# Tuning an Antibody Fv Against a Helical Face of a *Leptospira* Anti-Sigma Factor Antagonist

The most distinctive residue of this site is a lysine in the middle of a helical surface. In the starting structure, the antibody covers its long chain with aromatic rings and meets its positive charge with an aspartate. Around it lie nonpolar side chains, a few small polar residues and a glutamate.

The target is an anti-sigma factor antagonist from *Leptospira*, and the binder is an antibody Fv, a VH and a VL domain. Everything below is computed, not measured: the structures are predictions, and the verdicts on binding are read from the interfaces they show.

Target: MKIIVNESDLTYEGLSDFHRKITELIDKTEIDLLLDFHKISMTLDSSTIGELMKFHSLMKAKHLTLRLINVNKLTRTVFRLNKLDSILAFEDSIPS

Starting design: VH: QVQLVQSGPEVKKPGASVKVSCKASGYTFTDYSISWVRQAPGQGLEWLGWIDASDGNTNYAQKFQGRVTMTTDTSTSTASMELRSLRSDDTAVYYCARSFLLLNPSLGFFFLEPFDPWGQGTLVTVSS VL: DIQMTQSPVSLSASVGDRVTITCRASQSIFSDLNWYQQKPGRAPKLLIYYASALQTGGPSRFSGRGSETEFSLTISSLQPEDFATYYCQQVSSRSITFGQGTKLEIK

Predicted complex (target, then binder):
Amino acid sequence: MKIIVNESDLTYEGLSDFHRKITELIDKTEIDLLLDFHKISMTLDSSTIGELMKFHSLMKAKHLTLRLINVNKLTRTVFRLNKLDSILAFEDSIPS
Amino acid sequence: QVQLVQSGPEVKKPGASVKVSCKASGYTFTDYSISWVRQAPGQGLEWLGWIDASDGNTNYAQKFQGRVTMTTDTSTSTASMELRSLRSDDTAVYYCARSFLLLNPSLGFFFLEPFDPWGQGTLVTVSS
Amino acid sequence: DIQMTQSPVSLSASVGDRVTITCRASQSIFSDLNWYQQKPGRAPKLLIYYASALQTGGPSRFSGRGSETEFSLTISSLQPEDFATYYCQQVSSRSITFGQGTKLEIK
């Protein structure tokens, strides 16, 4: 299941709605969830990283994987420096 | 199966110290933290602090700062909590609980999973 | 520290009733709230985490909602095994705090 992340989802105002939307999908899914960051050009802030960790924990509890695709280089560098890349699953986009 | 098994009940006099142990099994001990929580008779839950088993870093609740020491022994997968200068209002059941902790001071980032599982509890009675 | 205030402190109800317990935080904790169930003489057990996610294998009659400062736990149709004390917990700050508990008793 693939979800395109919009910058409006990651604002202070949008983050609670994004949490609810994704956690409801995680509750229902029987397959891995892909979050597609192709629209996100900025580095993710700590609140957004916290939400990704919550989604990861929920997927792990179901023996499924949260997969992050099209994450920009800046964000991947921040994740690597904070050892988040050993916890969260980064993948390249699939051509289609 | 993930399990936390605690040491047996303790009876102490005021002014003494107590050490409660918590042996973990069924998971990679050094990937998680251990929190300690107590519950006085008929009362609610009170958090004492956590210890990160990966590096031994601790964070104590302000109320217990200076009286509590938390340690781990990675060779036995055991966490321990020592409470010093006991008084009668320290009488409680003391629980250990596992949680995943990710802390990055440079980012101001803190993430803690819920406590799961909990140990069975250790009654500590402090009486004159 | 972030103060967590539960209400009611205690509550009597009958099997089959719908019950709602609330938890208020003294400042925004986003969705960093968990619910635990504790039966007498037993350790607390994780029930709901991150405000609304039911623990794997938990009964579907339990639901959580809320964000920021106002949260609730609802039991849609009370069963005999649901009589327990319920605690909310915030994990938004490094200084972890629990609500004072809500004791749910048989009427």

Residues are numbered sequentially along each chain, not by an antibody scheme. The lysine is target Lys54. In the starting model, VL Asp32 formed a salt bridge with it, while VH Phe111 and VL Tyr50 lay against it. The long CDR-H3 also placed VH Leu102 on target Met53, Leu84 and Ile87, VH Phe109 on Ser46, Ile49 and Gly50, and VH Asn104 and Leu107 on Asn82. VH Glu113 hydrogen-bonded to Ser57 and paired with Lys60.

Each design below altered the running best, which was replaced only when a design was predicted to bind better.

## 1. VH E113I with VL S31Q, D32L and S52T

This design is expected to reduce affinity greatly, and the running best stayed as it was. The prediction no longer settled on a reliable binding arrangement, so no new contacts can be read. Before the change, VH Glu113 (CDR-H3) bonded to target Ser57 and Lys60, VL Asp32 (CDR-L1) paired with Lys54, and VL Ser31 touched His19. VL Ser52 (CDR-L2) only grazed His19 and Thr23. A likely reason is that E113I and D32L removed two negative charges facing target lysines, though the four substitutions cannot be separated.

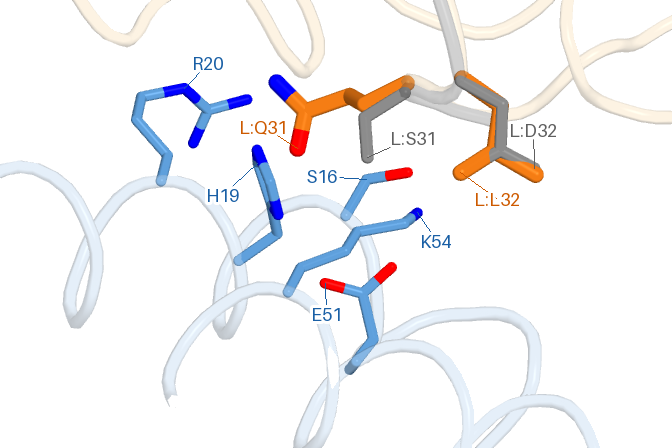
VL S31Q and D32L laid onto the earlier pose, with the old side chains gray, the new ones orange, and target residues including His19, Glu51 and Lys54 blue. Throughout, dashed lines are the polar contacts of just the one model drawn; the text goes by what most predictions agree on, which may be fewer bonds.

## 2. VH L102F with VL F30L, Y50A and S52F

A large loss of affinity is expected here too, so the running best did not change. Again no dependable arrangement emerged. VH Leu102 had sat among target Met53, Leu84 and Ile87. VL Tyr50 (CDR-L2) had covered Lys54 and Leu58, and its backbone had hydrogen-bonded to His19. VL Phe30 and Ser52 had made only marginal contact. Y50A may have mattered, since alanine is too small to replace the ring's contact surface, but the larger Phe102 or Phe52 could equally have contributed.

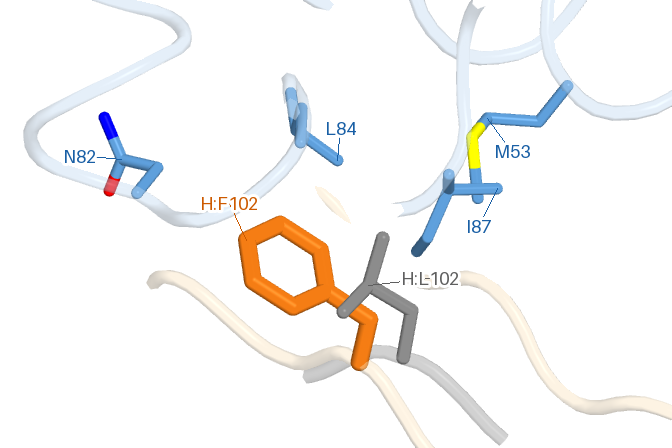
VH L102F beside target residues Met53, Asn82, Leu84 and Ile87.

## 3. VH L107H and F111Y

This pair of CDR-H3 substitutions is expected to reduce affinity sharply; the running best was kept. Beforehand, VH Leu107 rested on target Asn82 and VH Phe111 on Met53 and Lys54. Afterwards the predicted arrangement was too uncertain to interpret. L107H exchanged a nonpolar side chain for a polar ring, which may suit this spot less well, but the design does not show which substitution did the harm.

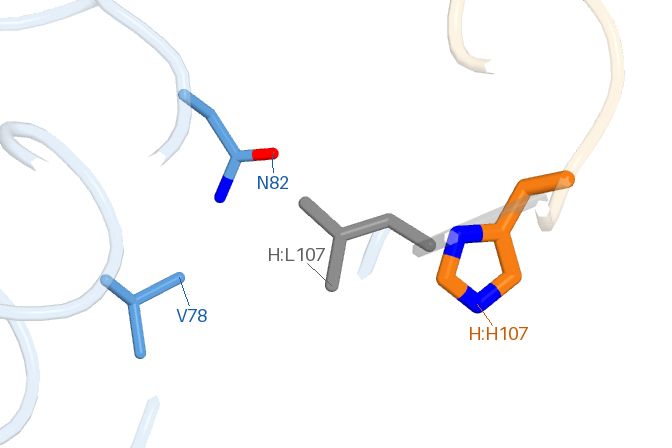
VH L107H laid onto the earlier pose, near target residues Val78 and Asn82.

## 4. VH F109L and F111Y with VL S31T and S52L

Together these four substitutions are expected to enhance affinity, and this design became the running best. VH Tyr111 kept the packing on target Met53 and Lys54, and its side chain added a hydrogen bond to the Met53 backbone. VL Thr31 still touched His19 and now hydrogen-bonded to Lys54, while VL Leu52 lay on His19 and Arg20. VH Leu109 kept only Ile49 of its predecessor's contacts.

There were losses as well: VH Phe100 left Ile87, VH Glu113 lost its salt bridge with Lys60, and VL Glu68 lost its hydrogen bond to Ser16. VL Phe30, itself unchanged, gained contact with Leu15, Ser16 and Glu51. The new polar and nonpolar contacts plausibly outweighed what was lost. F111Y had also been part of the failed third design, so its partner there, L107H, comes under more suspicion.

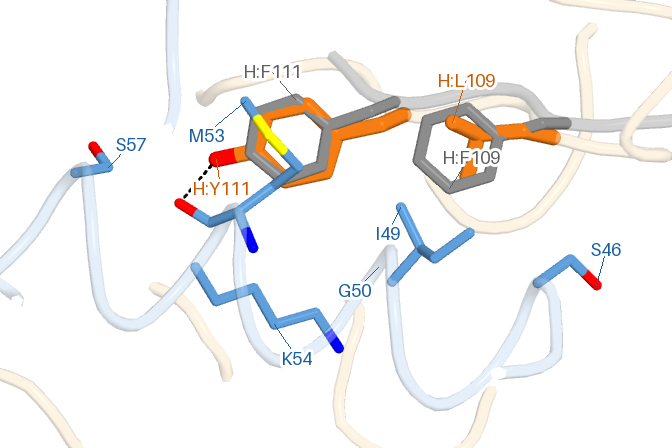
VH F109L and F111Y, with target residues including Ser46, Ile49, Met53 and Lys54.

## 5. VH L103I and VL I29V

Affinity is expected to be enhanced by this pair, which was carried forward. Neither position, one in CDR-H3 and the other in CDR-L1, held a steady contact with the target before or after. Both substitutions swapped one nonpolar side chain for another of similar character. The contacts therefore do not explain the gain, and an indirect effect on loop shape is only a possibility.

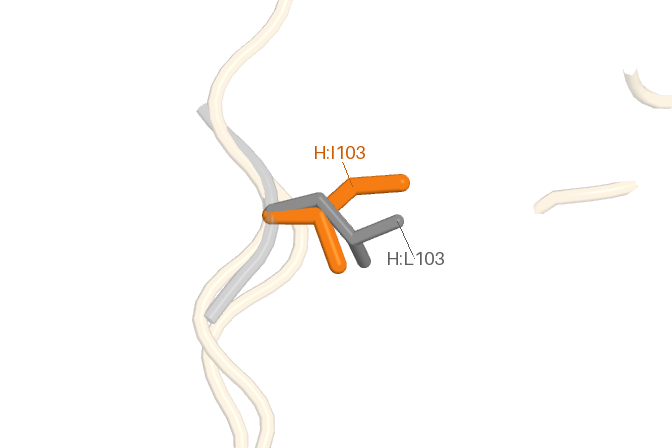
VH L103I, with no target residue close enough to be drawn.

## 6. VH L107I with VL F30L and Y49D

The prediction was for much weaker affinity, leaving the running best in place. VH Leu107 had packed on target Asn82 and Leu84; Ile107 merely brushed these and some neighbors. VL Phe30 had lain against Leu15, Ser16 and Glu51, but Leu30 only grazed Ser47. VL Asp49, in the framework, still reached Leu58. Placing a charged side chain against that nonpolar leucine is a plausible source of trouble, alongside the contacts lost at the other two positions.

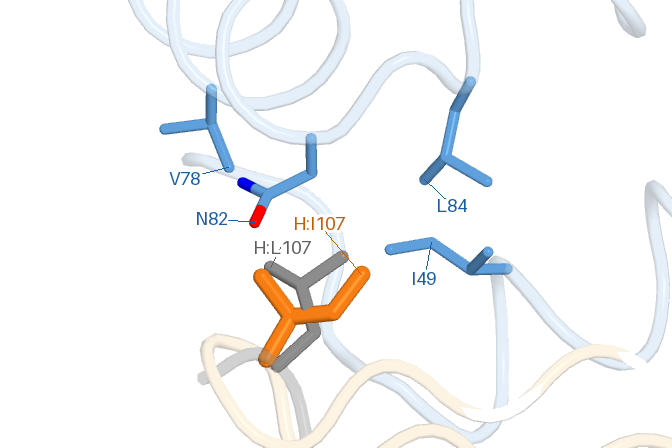
VH L107I near target residues Ile49, Val78, Asn82 and Leu84.

## 7. VH G108N and Y111F with VL T31S and L52S

This design is expected to reduce affinity, by a plain rather than drastic margin, and was not adopted. VH Phe111 still packed on target Met53 and Lys54 but lost the hydrogen bond to the Met53 backbone. VL Ser31 kept His19 without the bond to Lys54, and VL Ser52 retained only a slight touch on Thr23. VL Phe30 also lost its contacts. VH Asn108 grazed Ser46 just as Gly108 had. VH Glu113 regained Lys60 and packed on Ser57, yet this evidently did not compensate. Phenylalanine has no hydroxyl, which fits the missing bond at position 111.

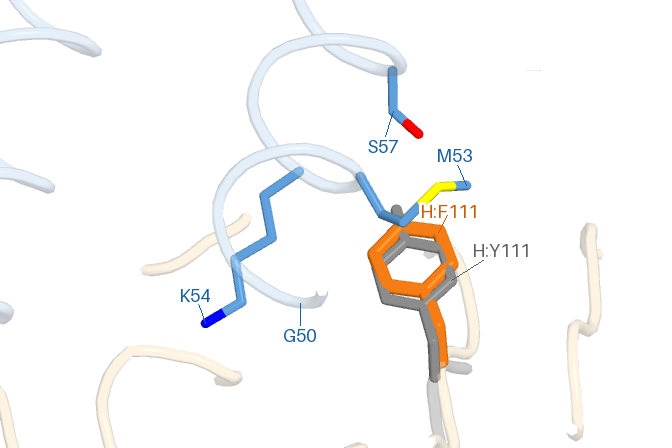
VH Y111F with target residues Gly50, Met53, Lys54 and Ser57.

## 8. VH Y111E with VL F30L and Y49M

Affinity is expected to fall steeply with this set, so the running best stood. No trustworthy arrangement was predicted. The parent had VH Tyr111 on target Met53 and Lys54, VL Phe30 on Leu15, Ser16 and Glu51, and VL Tyr49 on Leu58. Glutamate could in principle attract Lys54, but it lacks the aromatic surface that had covered Met53, and this may have cost more. The other two substitutions cannot be cleared.

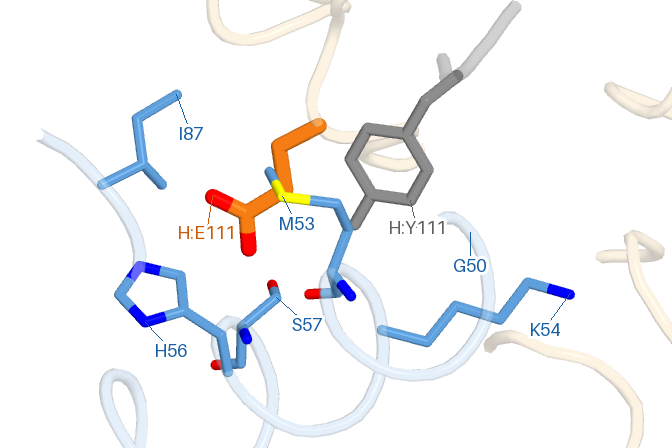
VH Y111E laid onto the earlier pose, with target residues including Met53, Lys54 and Ser57.

## 9. VL D32F and Y49P

Both substitutions were in VL, and together they are expected to reduce affinity greatly; nothing was carried forward. VL Asp32 had formed the salt bridge with target Lys54, despite lying close to the like-charged Glu51. VL Tyr49 had packed on Leu58. The prediction gave no reliable pose with Phe32 and Pro49. The simplest inference is that an uncharged ring could not replace aspartate's pairing with Lys54, although proline may also have disturbed the framework.

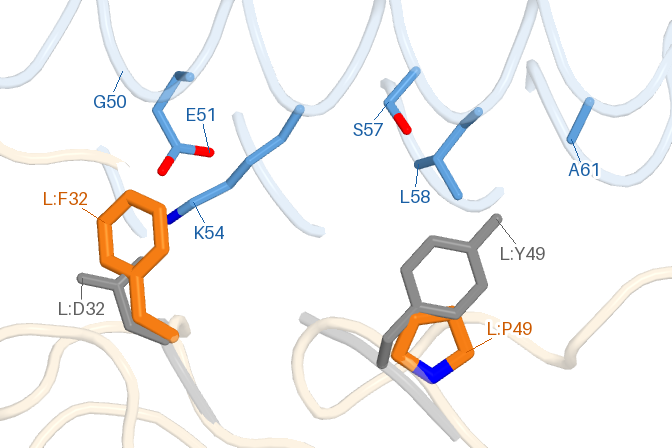
VL D32F and Y49P laid onto the earlier pose, with target residues including Glu51, Lys54 and Leu58.

## 10. VH L102Q and Y111W with VL Y50H

A severe drop in affinity is expected, and the running best was unchanged. In the parent, VH Leu102 packed on target Met53, VH Tyr111 covered Met53 and Lys54 and bonded to the Met53 backbone, and VL Tyr50 rested on Lys54 and Leu58. With the substitutions, the binding arrangement became unclear. L102Q put a polar side chain where a nonpolar one had met methionine, a likely handicap. Tryptophan is aromatic but bulkier than tyrosine and has no hydroxyl, so it may not be an equivalent substitute.

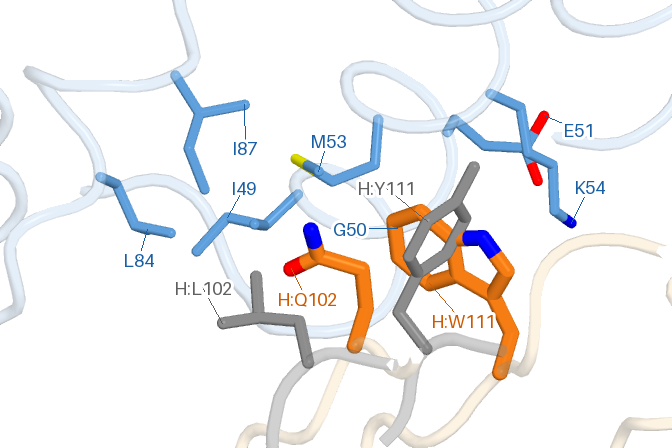
VH L102Q and Y111W laid onto the earlier pose, with target residues including Met53, Lys54, Leu84 and Ile87.

## 11. VH S33A with VL F30R and Y49M

This combination is expected to enhance affinity, and it became the running best. VL Met49 preserved the contact with target Leu58, as a flexible nonpolar side chain might. VL Arg30, by contrast, gave up Phe30's contacts with Leu15, Ser16 and Glu51 and only skimmed Ser47. VH Ala33, in CDR-H1, touched nothing on the target, and neither had Ser33. Elsewhere, VH Leu102 regained Ile87 and VH Tyr111 added a hydrogen bond to Ser57. These gains accompany the improvement, but which substitution produced them is unknown.

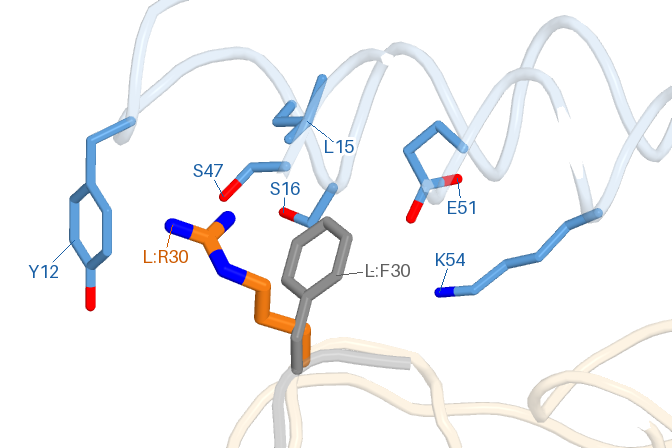
VL F30R near target residues including Leu15, Ser16, Ser47 and Glu51.

## 12. VL D32E and M49A

The pair is expected to reduce affinity, and the running best remained. VL Glu32 kept the salt bridge with target Lys54 but now came close to the like-charged Glu51. VL Ala49 lost the contact with Leu58 that Met49 had made, and VH Tyr111 lost its bond to Ser57. Alanine is probably too short to cover Leu58, though the longer acid at position 32 may share the blame.

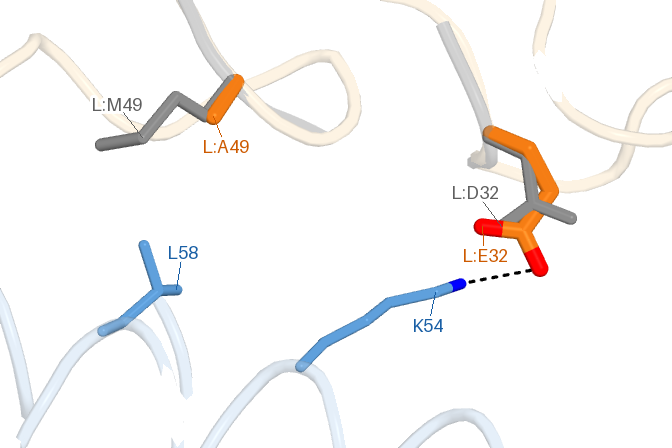
VL D32E and M49A with target residues Lys54 and Leu58.

## 13. VH L102W, S106R, L109F and Y111N

Four CDR-H3 substitutions together are expected to reduce affinity by a large margin, so none was kept. VH Trp102 moved from target Met53 to Leu84 while keeping Ile87. VH Phe109 spread over Ile49, Gly50 and Met53, and VH Arg106 grazed Asn82 as Ser106 had. VH Asn111, however, barely reached Met53, losing both hydrogen bonds and the contact with Lys54. VH Leu107 also lost Leu84. Asparagine is small and not aromatic, so it probably could not do tyrosine's work, even with more contact at position 109.

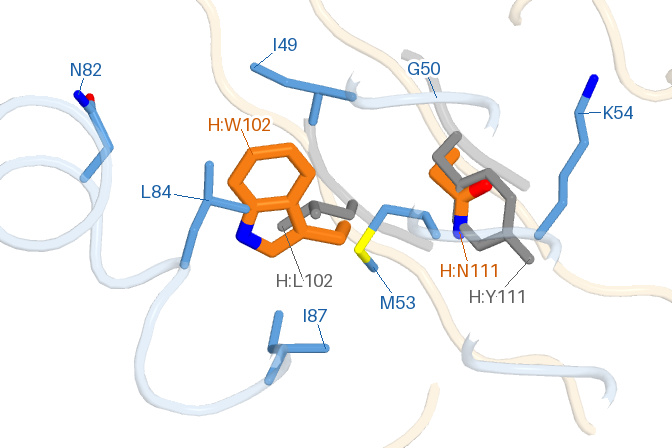
VH L102W and Y111N with target residues including Met53, Lys54, Leu84 and Ile87.

## 14. VH Y111Q and VL L52F

With these two substitutions, affinity is expected to be reduced strongly; the running best held. VH Gln111 only skimmed target Gly50 and Lys54, with neither of tyrosine's hydrogen bonds. VL Phe52 kept His19 but lost Arg20. The whole binding pose shifted, and contacts from VH Leu102 to Ile87, VH Leu107 to Leu84 and VL Thr31 to Glu51 disappeared. Glutamine is polar but has no ring, a reasonable explanation for the lost packing, though L52F may have helped move the pose.

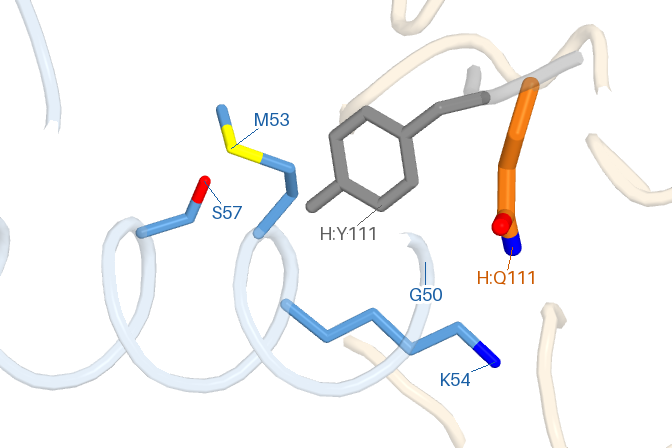
VH Y111Q with target residues Gly50, Met53, Lys54 and Ser57.

## 15. VH S54G and G108N

Affinity is expected to stay about the same, and the running best was retained. VH position 54, in CDR-H2, had no steady target contact with either residue. At position 108, in CDR-H3, asparagine brushed target Ser46 much as glycine had. With so little altered at the interface, a neutral result is unsurprising.

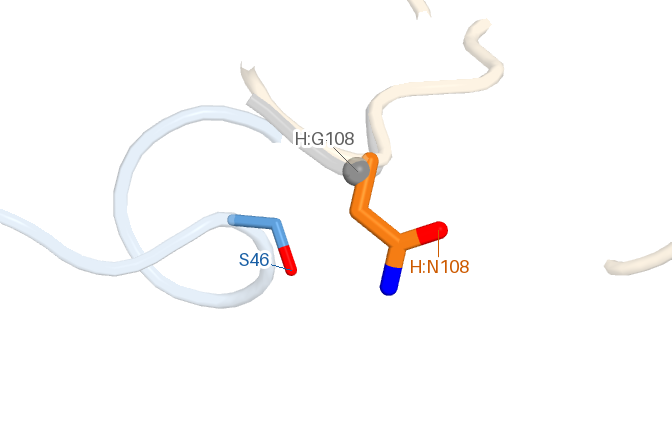
VH G108N beside target residue Ser46.

## 16. VL Y50F and L52V

This CDR-L2 pair is expected to leave affinity essentially unchanged, so it was not carried forward. VL Phe50 kept the backbone hydrogen bond to target His19 and the packing on Lys54 and Leu58, and also touched His19 with its side chain. VL Val52 exchanged His19 and Arg20 for Thr23. Phenylalanine retains the aromatic ring, which probably explains why losing the hydroxyl cost little here.

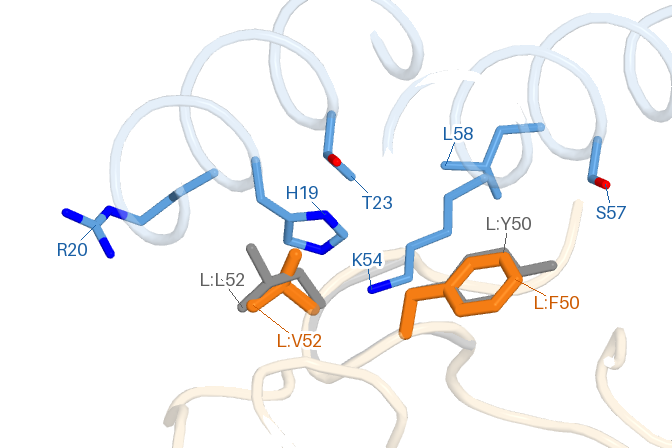
VL Y50F and L52V with target residues including His19, Arg20, Thr23 and Leu58.

## The overall best

The best design was the one from section 11, predicted to bind far better than the start. It carries VH S33A, L103I, F109L and F111Y, and VL I29V, F30R, S31T, Y49M and S52L.

Final design: VH: QVQLVQSGPEVKKPGASVKVSCKASGYTFTDYAISWVRQAPGQGLEWLGWIDASDGNTNYAQKFQGRVTMTTDTSTSTASMELRSLRSDDTAVYYCARSFLLINPSLGLFYLEPFDPWGQGTLVTVSS VL: DIQMTQSPVSLSASVGDRVTITCRASQSVRTDLNWYQQKPGRAPKLLIMYALALQTGGPSRFSGRGSETEFSLTISSLQPEDFATYYCQQVSSRSITFGQGTKLEIK

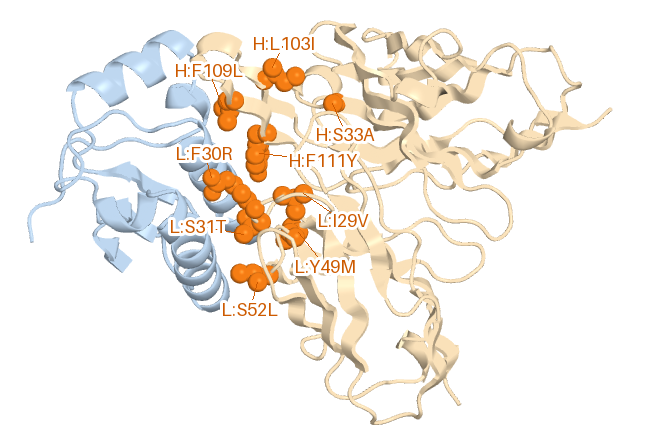
The whole final complex, with the target pale blue, the binder pale orange, and the side chains that differ from the start shown as orange spheres.

## What this target wants from a binder

The predictions favor building around target Met53 and Lys54. VH position 111 is best served by tyrosine, which combines an aromatic surface with hydrogen bonding. Phenylalanine, tryptophan, glutamate, asparagine and glutamine all appeared in weaker designs, though always beside other substitutions. VL position 32 favors aspartate for its charge pairing with Lys54: leucine and phenylalanine accompanied large losses, glutamate a smaller one.

Nonpolar side chains suit the surrounding surface. Leucine is the safest choice at VH 102 and 107, facing Met53 and Ile87, and Asn82 and Leu84, respectively. At VL 49, methionine covers Leu58; alanine, aspartate and proline are best avoided. VL 50 wants an aromatic ring, with tyrosine and phenylalanine about equal, while VL 52 accepts leucine or valine. Threonine at VL 31 and glutamate at VH 113 offer useful polar contacts, but neither was tested alone.

Some lessons stay open. The benefits at VH 103 and VL 29 have no visible cause in the contacts, and arginine at VL 30 arrived with a gain despite touching little. Because nearly every result came from a combination, these preferences are best treated as predictions to test one substitution at a time.